The starting design is an antibody Fv modelled against cathepsin B from Hexamita inflata. All structures and binding effects described here are computed, and none has been measured.

Target sequence: MKEYNEISYQDMPVNEMQQALVKGPITAVFNVYEDFMFYTGGIYEHVYGQLLDYHRAEVVGYDEEAGVEYWKIKLSFGPDFGEKGFVKIAKGQNECQIESYAISYDV

Starting design: VH: QVQLVQSGSEVKKPGASVTVSCKASGYEYPILANHWVRQAPGQGLEWIGWIFASLGKKNYGQKFEDRVSMTRETSISTAYMELRSLRSDDTAVYYCLTFEFVQPVLNMYWGQGTLVTVSS VL: DIQMTQSPSTLSASVGDRVTITCRASQTIKTEVAWYQQKPGKAPNILIYKAKRRRNGVPARFSGGGSGTEFTLTISGLQPDDFATYYCQQGYGQEDTFGQGTKVEIK

Here is the predicted structure of the unmutated complex.
């Protein structure tokens, strides 16, 4: 029987998250703010509203758009939320604490 | 372009309830959340609450918490706000609003307002 | 419960003037403040969010400042279209509380 090893980082360097993604999606915990309710597309960064909760979500990749780097996040809010159920969160500035709690599992 | 169309004006007696509807159209992306705000004649803005369908969450101002209910019918892009046990100081224009947030662009859309008058 | 206190309640000014509206929060709200403009008979419209970020299309003469408990909206070079009522709003607490408003009138 295979066991997964949980690896948790506090203030994980971006390069470690990127390396973990080579092996597959990773779990992150990020702050969900009130303005997130209205996210419809683009690279998200928090601009107003209260902290509602924190949310575990799947980081599936990273890329750059118009000179702005981002994490691609898959959510379980259904395909109507964001970009067909995905959100792009700004990368490299610990936006919504996305780079403070990343969890990967080794097989 | 997003448009929010609210139900028509209402005249109510103290102790009654009112439900205001807010239908969205012209959107590129489904509308999943709304705020509700009111403004009494000659007064400032007062936040009532918000509803967010994706998390199943609602948040009501403490002043309204025991009298207000917010729901959404996402399939017809319509939000509802019910205010119960009406008093004369509930006379106001009630607005629904939403945002369309495609970074870096933030657009804000308001309904036309619904006047609710509470009088004997 | 976070209270927002605006000052002044009414401000008389001439076209071309520089005016400053102040909003004070009863506790720290970091940068979670928005500013709205409302003209008579119209719904309000957002000008500034996250204390200093202008909504796309808002003229550069509008600027926001402050953090913590003290916030400002400054209009540099008032135009005729700027005579309106202005509201601050906090989004840090459980409720999205508005200030009581500041009416900017022609002198």

Binder residues carry H: for the heavy chain or L: for the light, and target residues have no prefix. Numbering is sequential along each chain, not by an antibody scheme.

The first two heavy-chain loops cover a hydrophobic patch formed by the target's helical M37 and F38 with nearby L52, F77 and F81. CDR-H3 runs alongside F38 to G41, making backbone hydrogen bonds. The light chain meets the loop from E45 to Q50.

## Mutant 1: H:30

The change is P to L at position H:30, a CDR-H1 proline resting against D80. The predicted effect is negative, and the complex cannot be modelled with confidence. Proline may hold this loop in shape, and leucine offers little to a carboxylate.

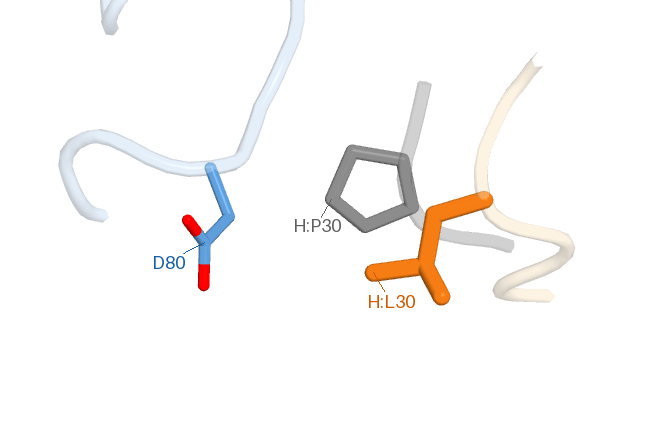
P to L at H:30 beside D80, with the old side chain gray, the new one orange and the target blue. Each close-up shows one of several predicted models, with close polar atoms joined by dashes; the text goes by what most predictions agree on, which may be fewer bonds.

## Mutant 2: H:30 and H:52

P to A at position H:30, next to D80, accompanies F to L at position H:52, whose ring lies on M37 and F81. Predicted binding is weaker, with no reliable pose. Either the lost proline or the lost ring could be responsible.

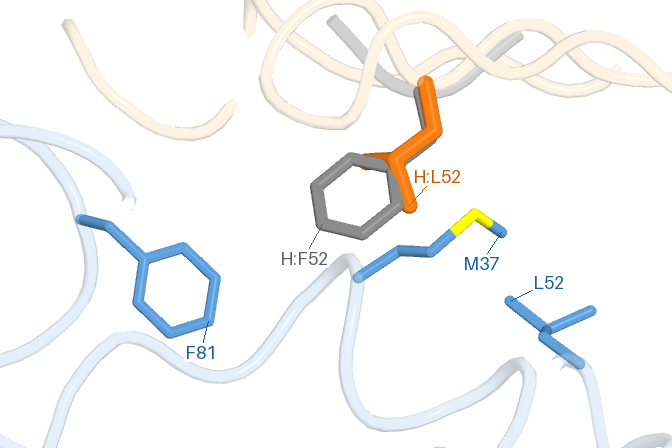
F to L at H:52, laid onto the earlier pose, with target M37, L52 and F81.

## Mutant 3: H:52 and L:93

F to E at position H:52 replaces the ring on M37 and F81, while G to N at position L:93 replaces a glycine grazing Q50. The modelled interface deteriorates and its geometry is uncertain. A charge in a hydrophobic patch is a plausible cause, though the changes are not separated.

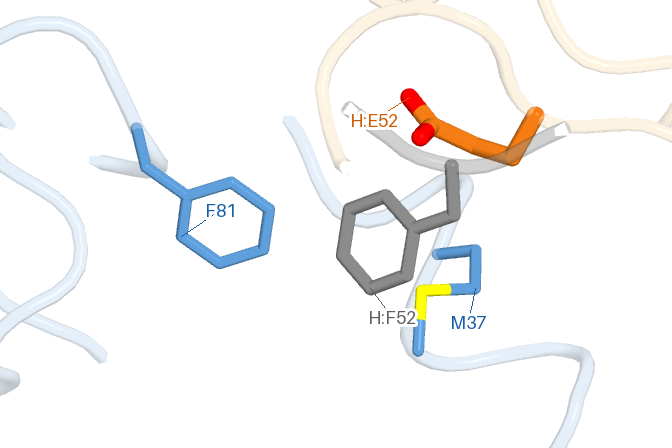
F to E at H:52, with target M37 and F81.

## Mutant 4: H:99, L:49 and L:92

This mutant combines F to L at position H:99, Y to N at position L:49 and Y to F at position L:92. The original rings lie on F38, lie on V47 and brush Q50, respectively. The predicted effect is negative, and no dependable pose emerges. Removing two packed rings may cost too much buried surface.

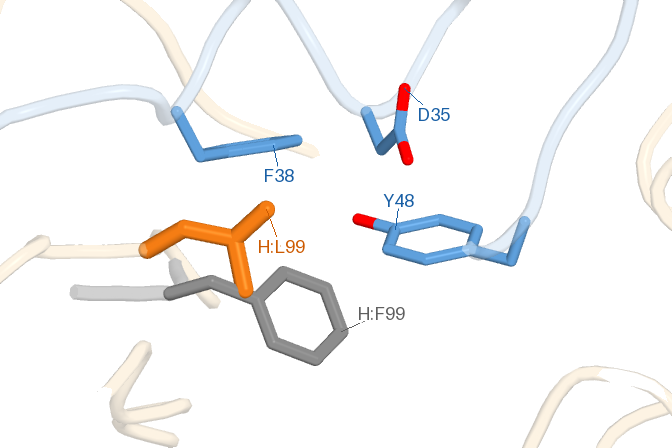
F to L at H:99, laid onto the earlier pose, with target D35, F38 and Y48.

## Mutant 5: H:55 and L:92

L to I at position H:55, which contacts F77, comes with Y to K at position L:92, at the fringe of Q50. Predicted binding is essentially unchanged. Isoleucine keeps the hydrophobic contact with F77, and lysine stays as peripheral as tyrosine.

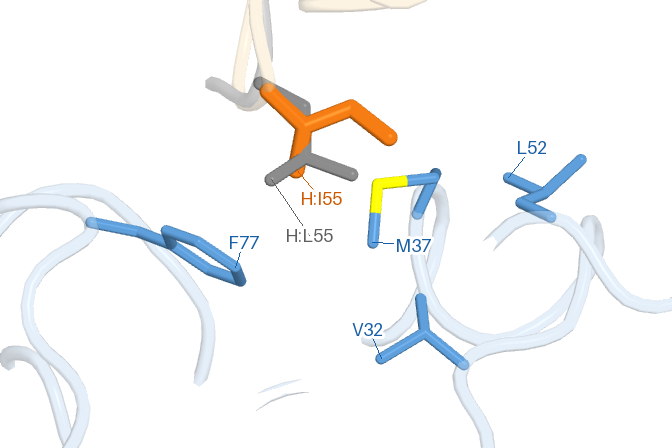
L to I at H:55, with target V32, M37, L52 and F77.

## Mutant 6: H:55 and L:94

L to R at position H:55 alters the F77 contact, and Q to I at position L:94 alters a residue with a backbone hydrogen bond to Q50. The modelled interface deteriorates, leaving the pose in doubt. Arginine may suit the hydrophobic patch poorly, but either change could contribute.

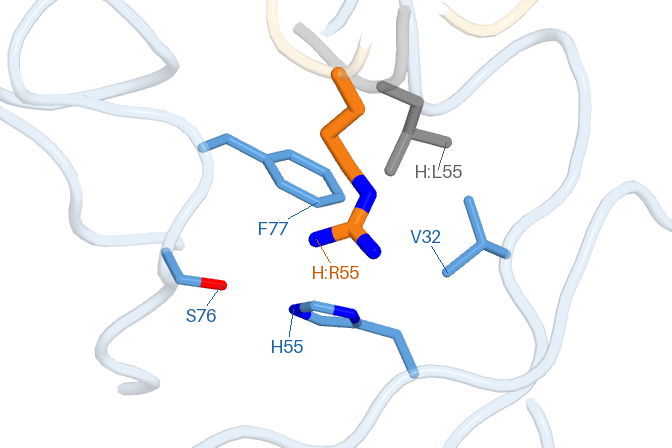
L to R at H:55, with target V32, H55, S76 and F77.

## Mutant 7: H:52

F to M at position H:52 is the only change, again at the ring on M37 and F81. Predicted binding is weaker, without a trustworthy pose. Methionine is hydrophobic but flexible, which suggests that this site needs a flat, rigid ring.

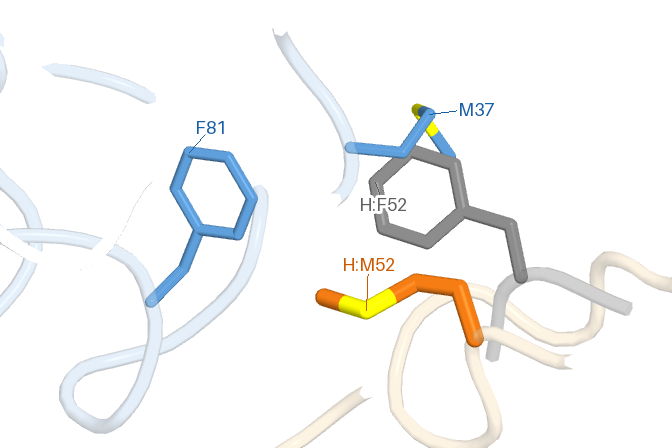
F to M at H:52, with target M37 and F81.

## Mutant 8: L:53

R to H at position L:53 replaces an arginine that forms a salt bridge with E45 and leans on V47. The predicted effect is neutral. Histidine makes no lasting target contact, so the salt bridge appears dispensable, perhaps because water competes for both charges.

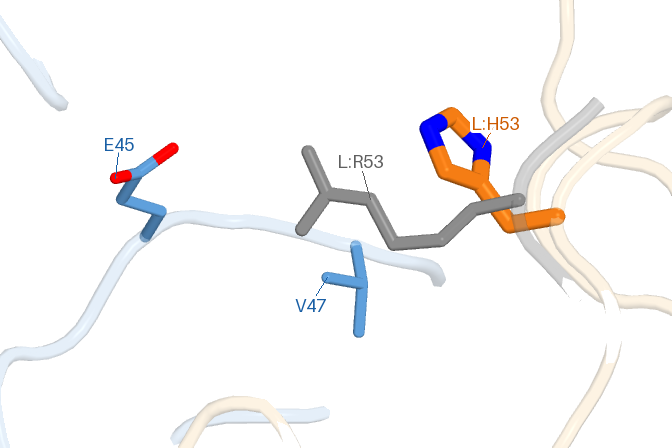
R to H at L:53, with target E45 and V47.

## Mutant 9: H:30, L:49 and L:93

The changes are P to R at position H:30, Y to E at position L:49 and G to Y at position L:93. The original residues meet D80, V47 and the edge of Q50, respectively. The predicted effect is negative, and the binder's placement is uncertain. Any attraction between arginine and D80 seems insufficient to offset the combined disruption.

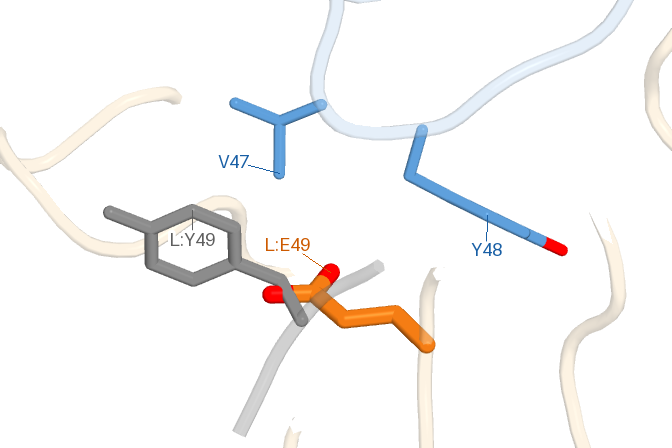
Y to E at L:49, with target V47 and Y48.

## Mutant 10: H:52 and L:49

F to Y at position H:52, over M37 and F81, is paired with Y to L at position L:49, over V47. The modelled interface holds about level. H:Y52 lies against E34, M37, F38 and L52, while L:L49 contacts Y48. Keeping a ring at H:52 probably explains why it tolerates this substitution.

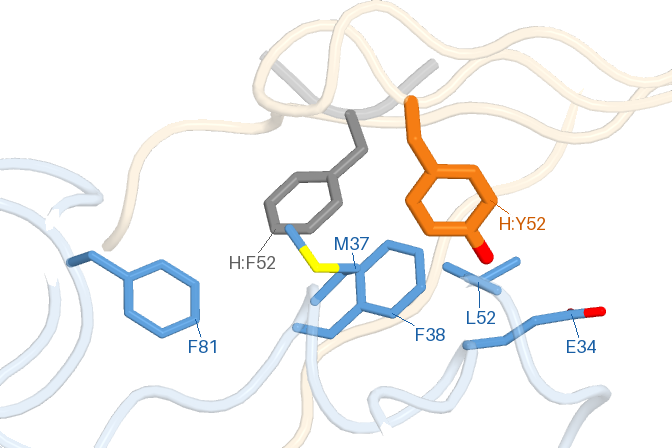
F to Y at H:52, with target E34, M37, F38, L52 and F81.

## Mutant 11: H:31

I to F at position H:31 changes a CDR-H1 residue with no consistent target contact. Predicted binding is stronger, and this mutant becomes the running best.

The new ring settles on M37 and the pose shifts. H:Y29 reaches F38 and H:W50 hydrogen-bonds to Q50, while H:P30 leaves D80 and H:A33 leaves M37 and F38. An aromatic ring on methionine is a favorable pairing, though the repositioning may matter as much.

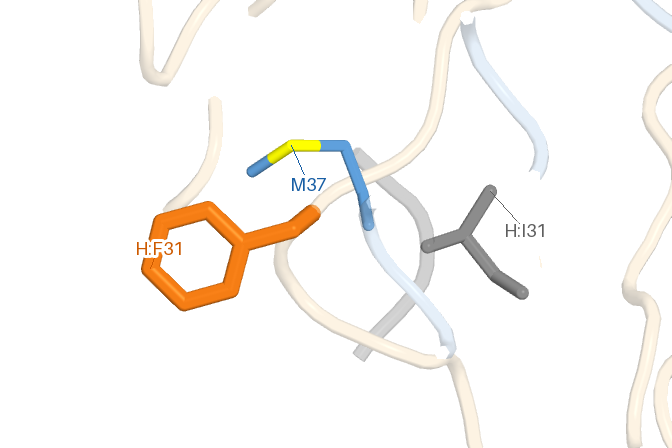
I to F at H:31 beside target M37, with the old binder laid onto the new pose.

## Mutant 12: H:101 and H:104

In CDR-H3, F to N at position H:101 joins P to G at position H:104. In the current pose the phenylalanine sits against D35 and V47, and the proline has no stable contact. The modelled interface improves, and both changes carry forward.

H:N101 keeps those neighbors and hydrogen-bonds to D35 and the backbone of E45, while H:G104 skims E45 and V47. An amide can satisfy polar groups that a phenyl ring cannot, and glycine may let the loop adjust. Their separate contributions are unknown.

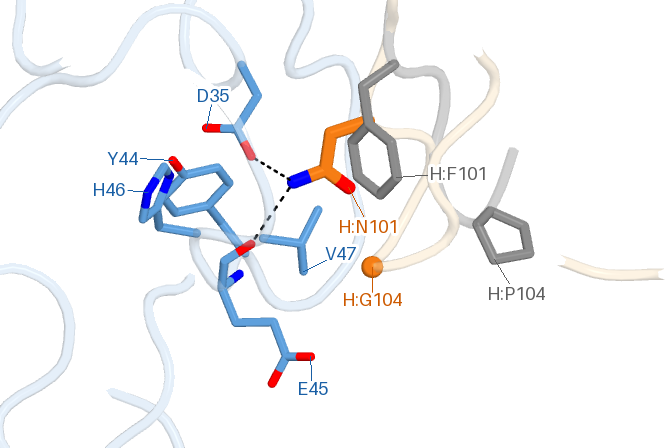
F to N at H:101 and P to G at H:104, with target D35 and Y44 through V47.

## Mutant 13: H:54, H:102 and H:103

This mutant has S to K at position H:54, V to Y at position H:102 and Q to N at position H:103. Of the old residues, only the glutamine now reaches the target, grazing G41 and G42. The predicted effect is positive, so all three enter the running best.

H:Y102 covers T40 and G41, and H:N103 hydrogen-bonds to the backbones of G41 and I43. H:K54 makes no persistent contact, while H:Y29 gains contacts with Y39, T40 and F81. A closer fit along the glycine-rich loop is a likely explanation, though no change is isolated.

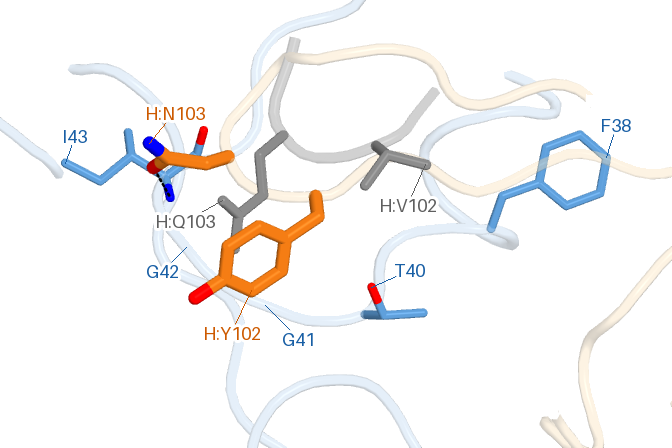
V to Y at H:102 and Q to N at H:103, with target F38 and T40 through I43.

## Mutant 14: H:32, H:106 and L:49

L to V at position H:32, L to T at position H:106 and Y to F at position L:49 arrive together. The original residues brush F38, rest on Y48 and rest on V47, respectively. Predicted binding is much weaker.

H:V32 meets F81 and L:F49 spans V47 and Y48, but H:T106 scarcely reaches Y48. H:Y29 also loses F81 and its hydrogen bonds to the Y39 and G82 backbones. These losses may outweigh the gains, without identifying one change as the cause.

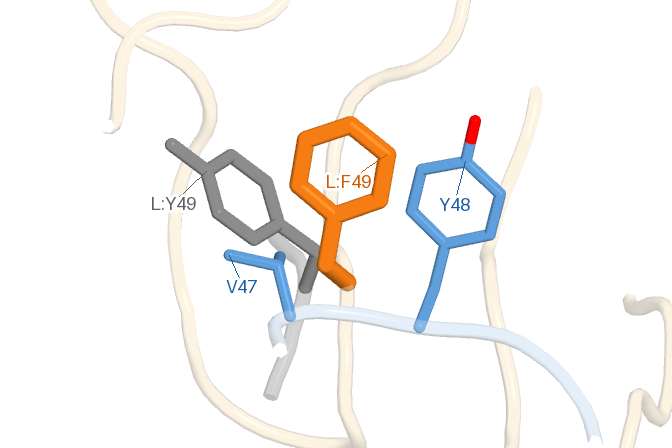
Y to F at L:49, with target V47 and Y48.

## Mutant 15: H:28 and H:33

E to N at position H:28, which has no regular target contact, accompanies A to I at position H:33, which sits on F38. The modelled interface deteriorates. H:N28 stays clear and H:I33 adds E34, but H:F31 loses F77, H:W50 loses E34, and H:Y29 loses its bond to Y39. The bulkier isoleucine may push its neighbors away.

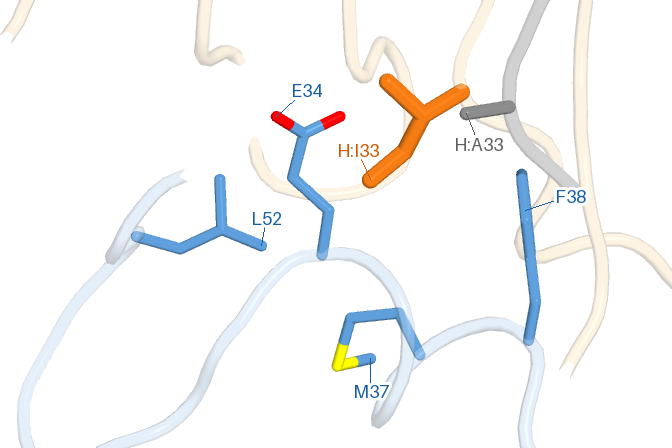
A to I at H:33, with target E34, M37, F38 and L52.

## Mutant 16: H:32 and L:91

L to T at position H:32 comes with G to V at position L:91. The leucine only skims F38, and the glycine only skims G49 and Q50. Predicted binding is stronger, and the pair joins the running best.

H:T32 remains marginal, whereas L:V91 nestles against Y48 and G49 and pairs its backbone with that of Q50. Y48 loses hydrogen bonds to L:Y36 and L:Q89. Valine plausibly fills empty space, though threonine could help indirectly.

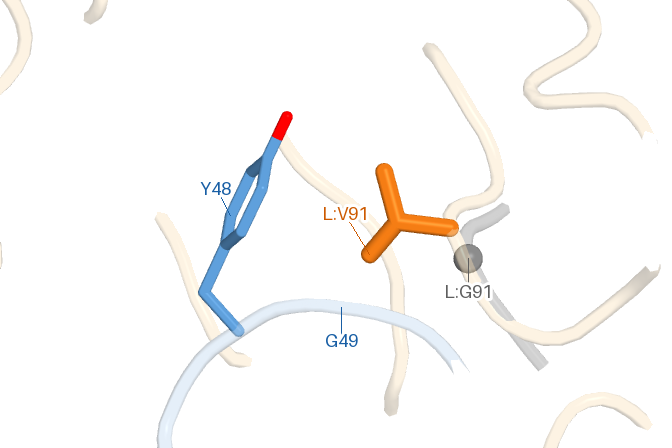
G to V at L:91, with target Y48 and G49.

## Mutant 17: L:92

Y to F at position L:92 removes the hydroxyl from a residue just brushing Q50. The predicted effect is neutral. Phenylalanine is equally peripheral, consistent with the tolerance for lysine here.

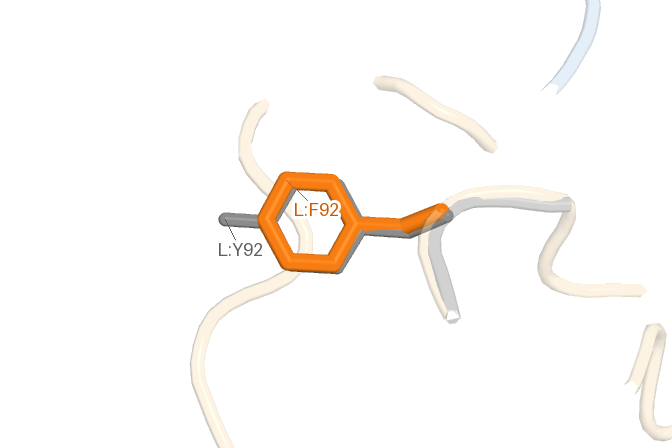
Y to F at L:92, with no target residue close enough to draw.

## Mutant 18: L:94

Q to K at position L:94 changes a residue that now only grazes Q50. Predicted binding stays about the same. Lysine makes similarly slight contact, so its charge probably finds no partner.

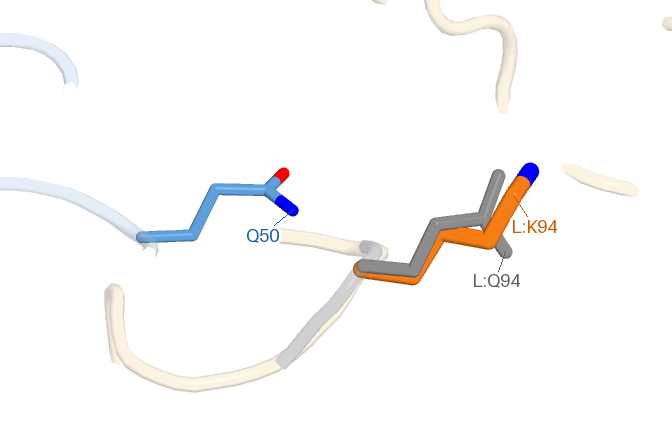
Q to K at L:94, with target Q50.

## What the predictions favor

The overall best is mutant 16, which accumulates the changes from mutants 11, 12, 13 and 16. Its interface is confidently modelled, and its predicted binding is much stronger than the starting design's.

Final design: VH: QVQLVQSGSEVKKPGASVTVSCKASGYEYPFTANHWVRQAPGQGLEWIGWIFAKLGKKNYGQKFEDRVSMTRETSISTAYMELRSLRSDDTAVYYCLTFENYNGVLNMYWGQGTLVTVSS VL: DIQMTQSPSTLSASVGDRVTITCRASQTIKTEVAWYQQKPGKAPNILIYKAKRRRNGVPARFSGGGSGTEFTLTISGLQPDDFATYYCQQVYGQEDTFGQGTKVEIK

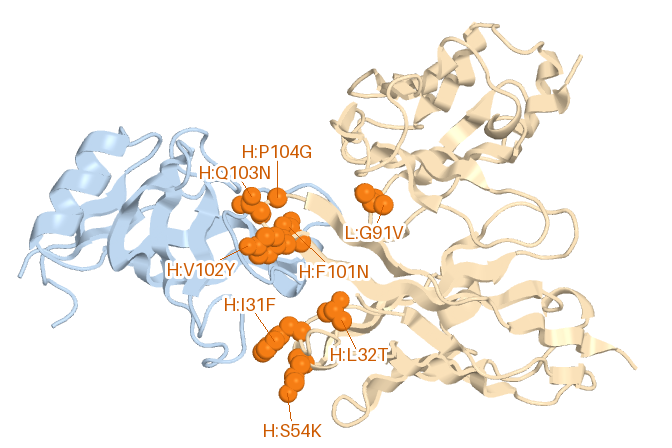
The final complex, with the target pale blue, the binder pale orange and side chains that differ from the start as orange spheres.

On the hydrophobic patch, the predictions favor aromatic rings. H:F31 covers M37, F77 and F81, H:F52 covers M37, F38 and L52, and H:Y29, H:W50 and H:F99 flank them. Along the target's loop from T40 to E45, they favor compact hydrogen-bonding residues, H:N101 and H:N103, with tyrosine at H:102 and glycine at H:104. Around Y48, they favor nonpolar side chains such as H:L106 and L:V91. The salt bridge at L:53 and the side chains at L:92 and L:94 appear to matter little.

The clearest thing to avoid is losing the ring at H:52. Replacing H:P30 is also unfavorable, although it is tested only in the starting pose. Evidence from combined changes further cautions against bulk at H:33, charge at H:55, and trading the hydrophobic contact at L:49 or H:106 for a small polar or acidic side chain.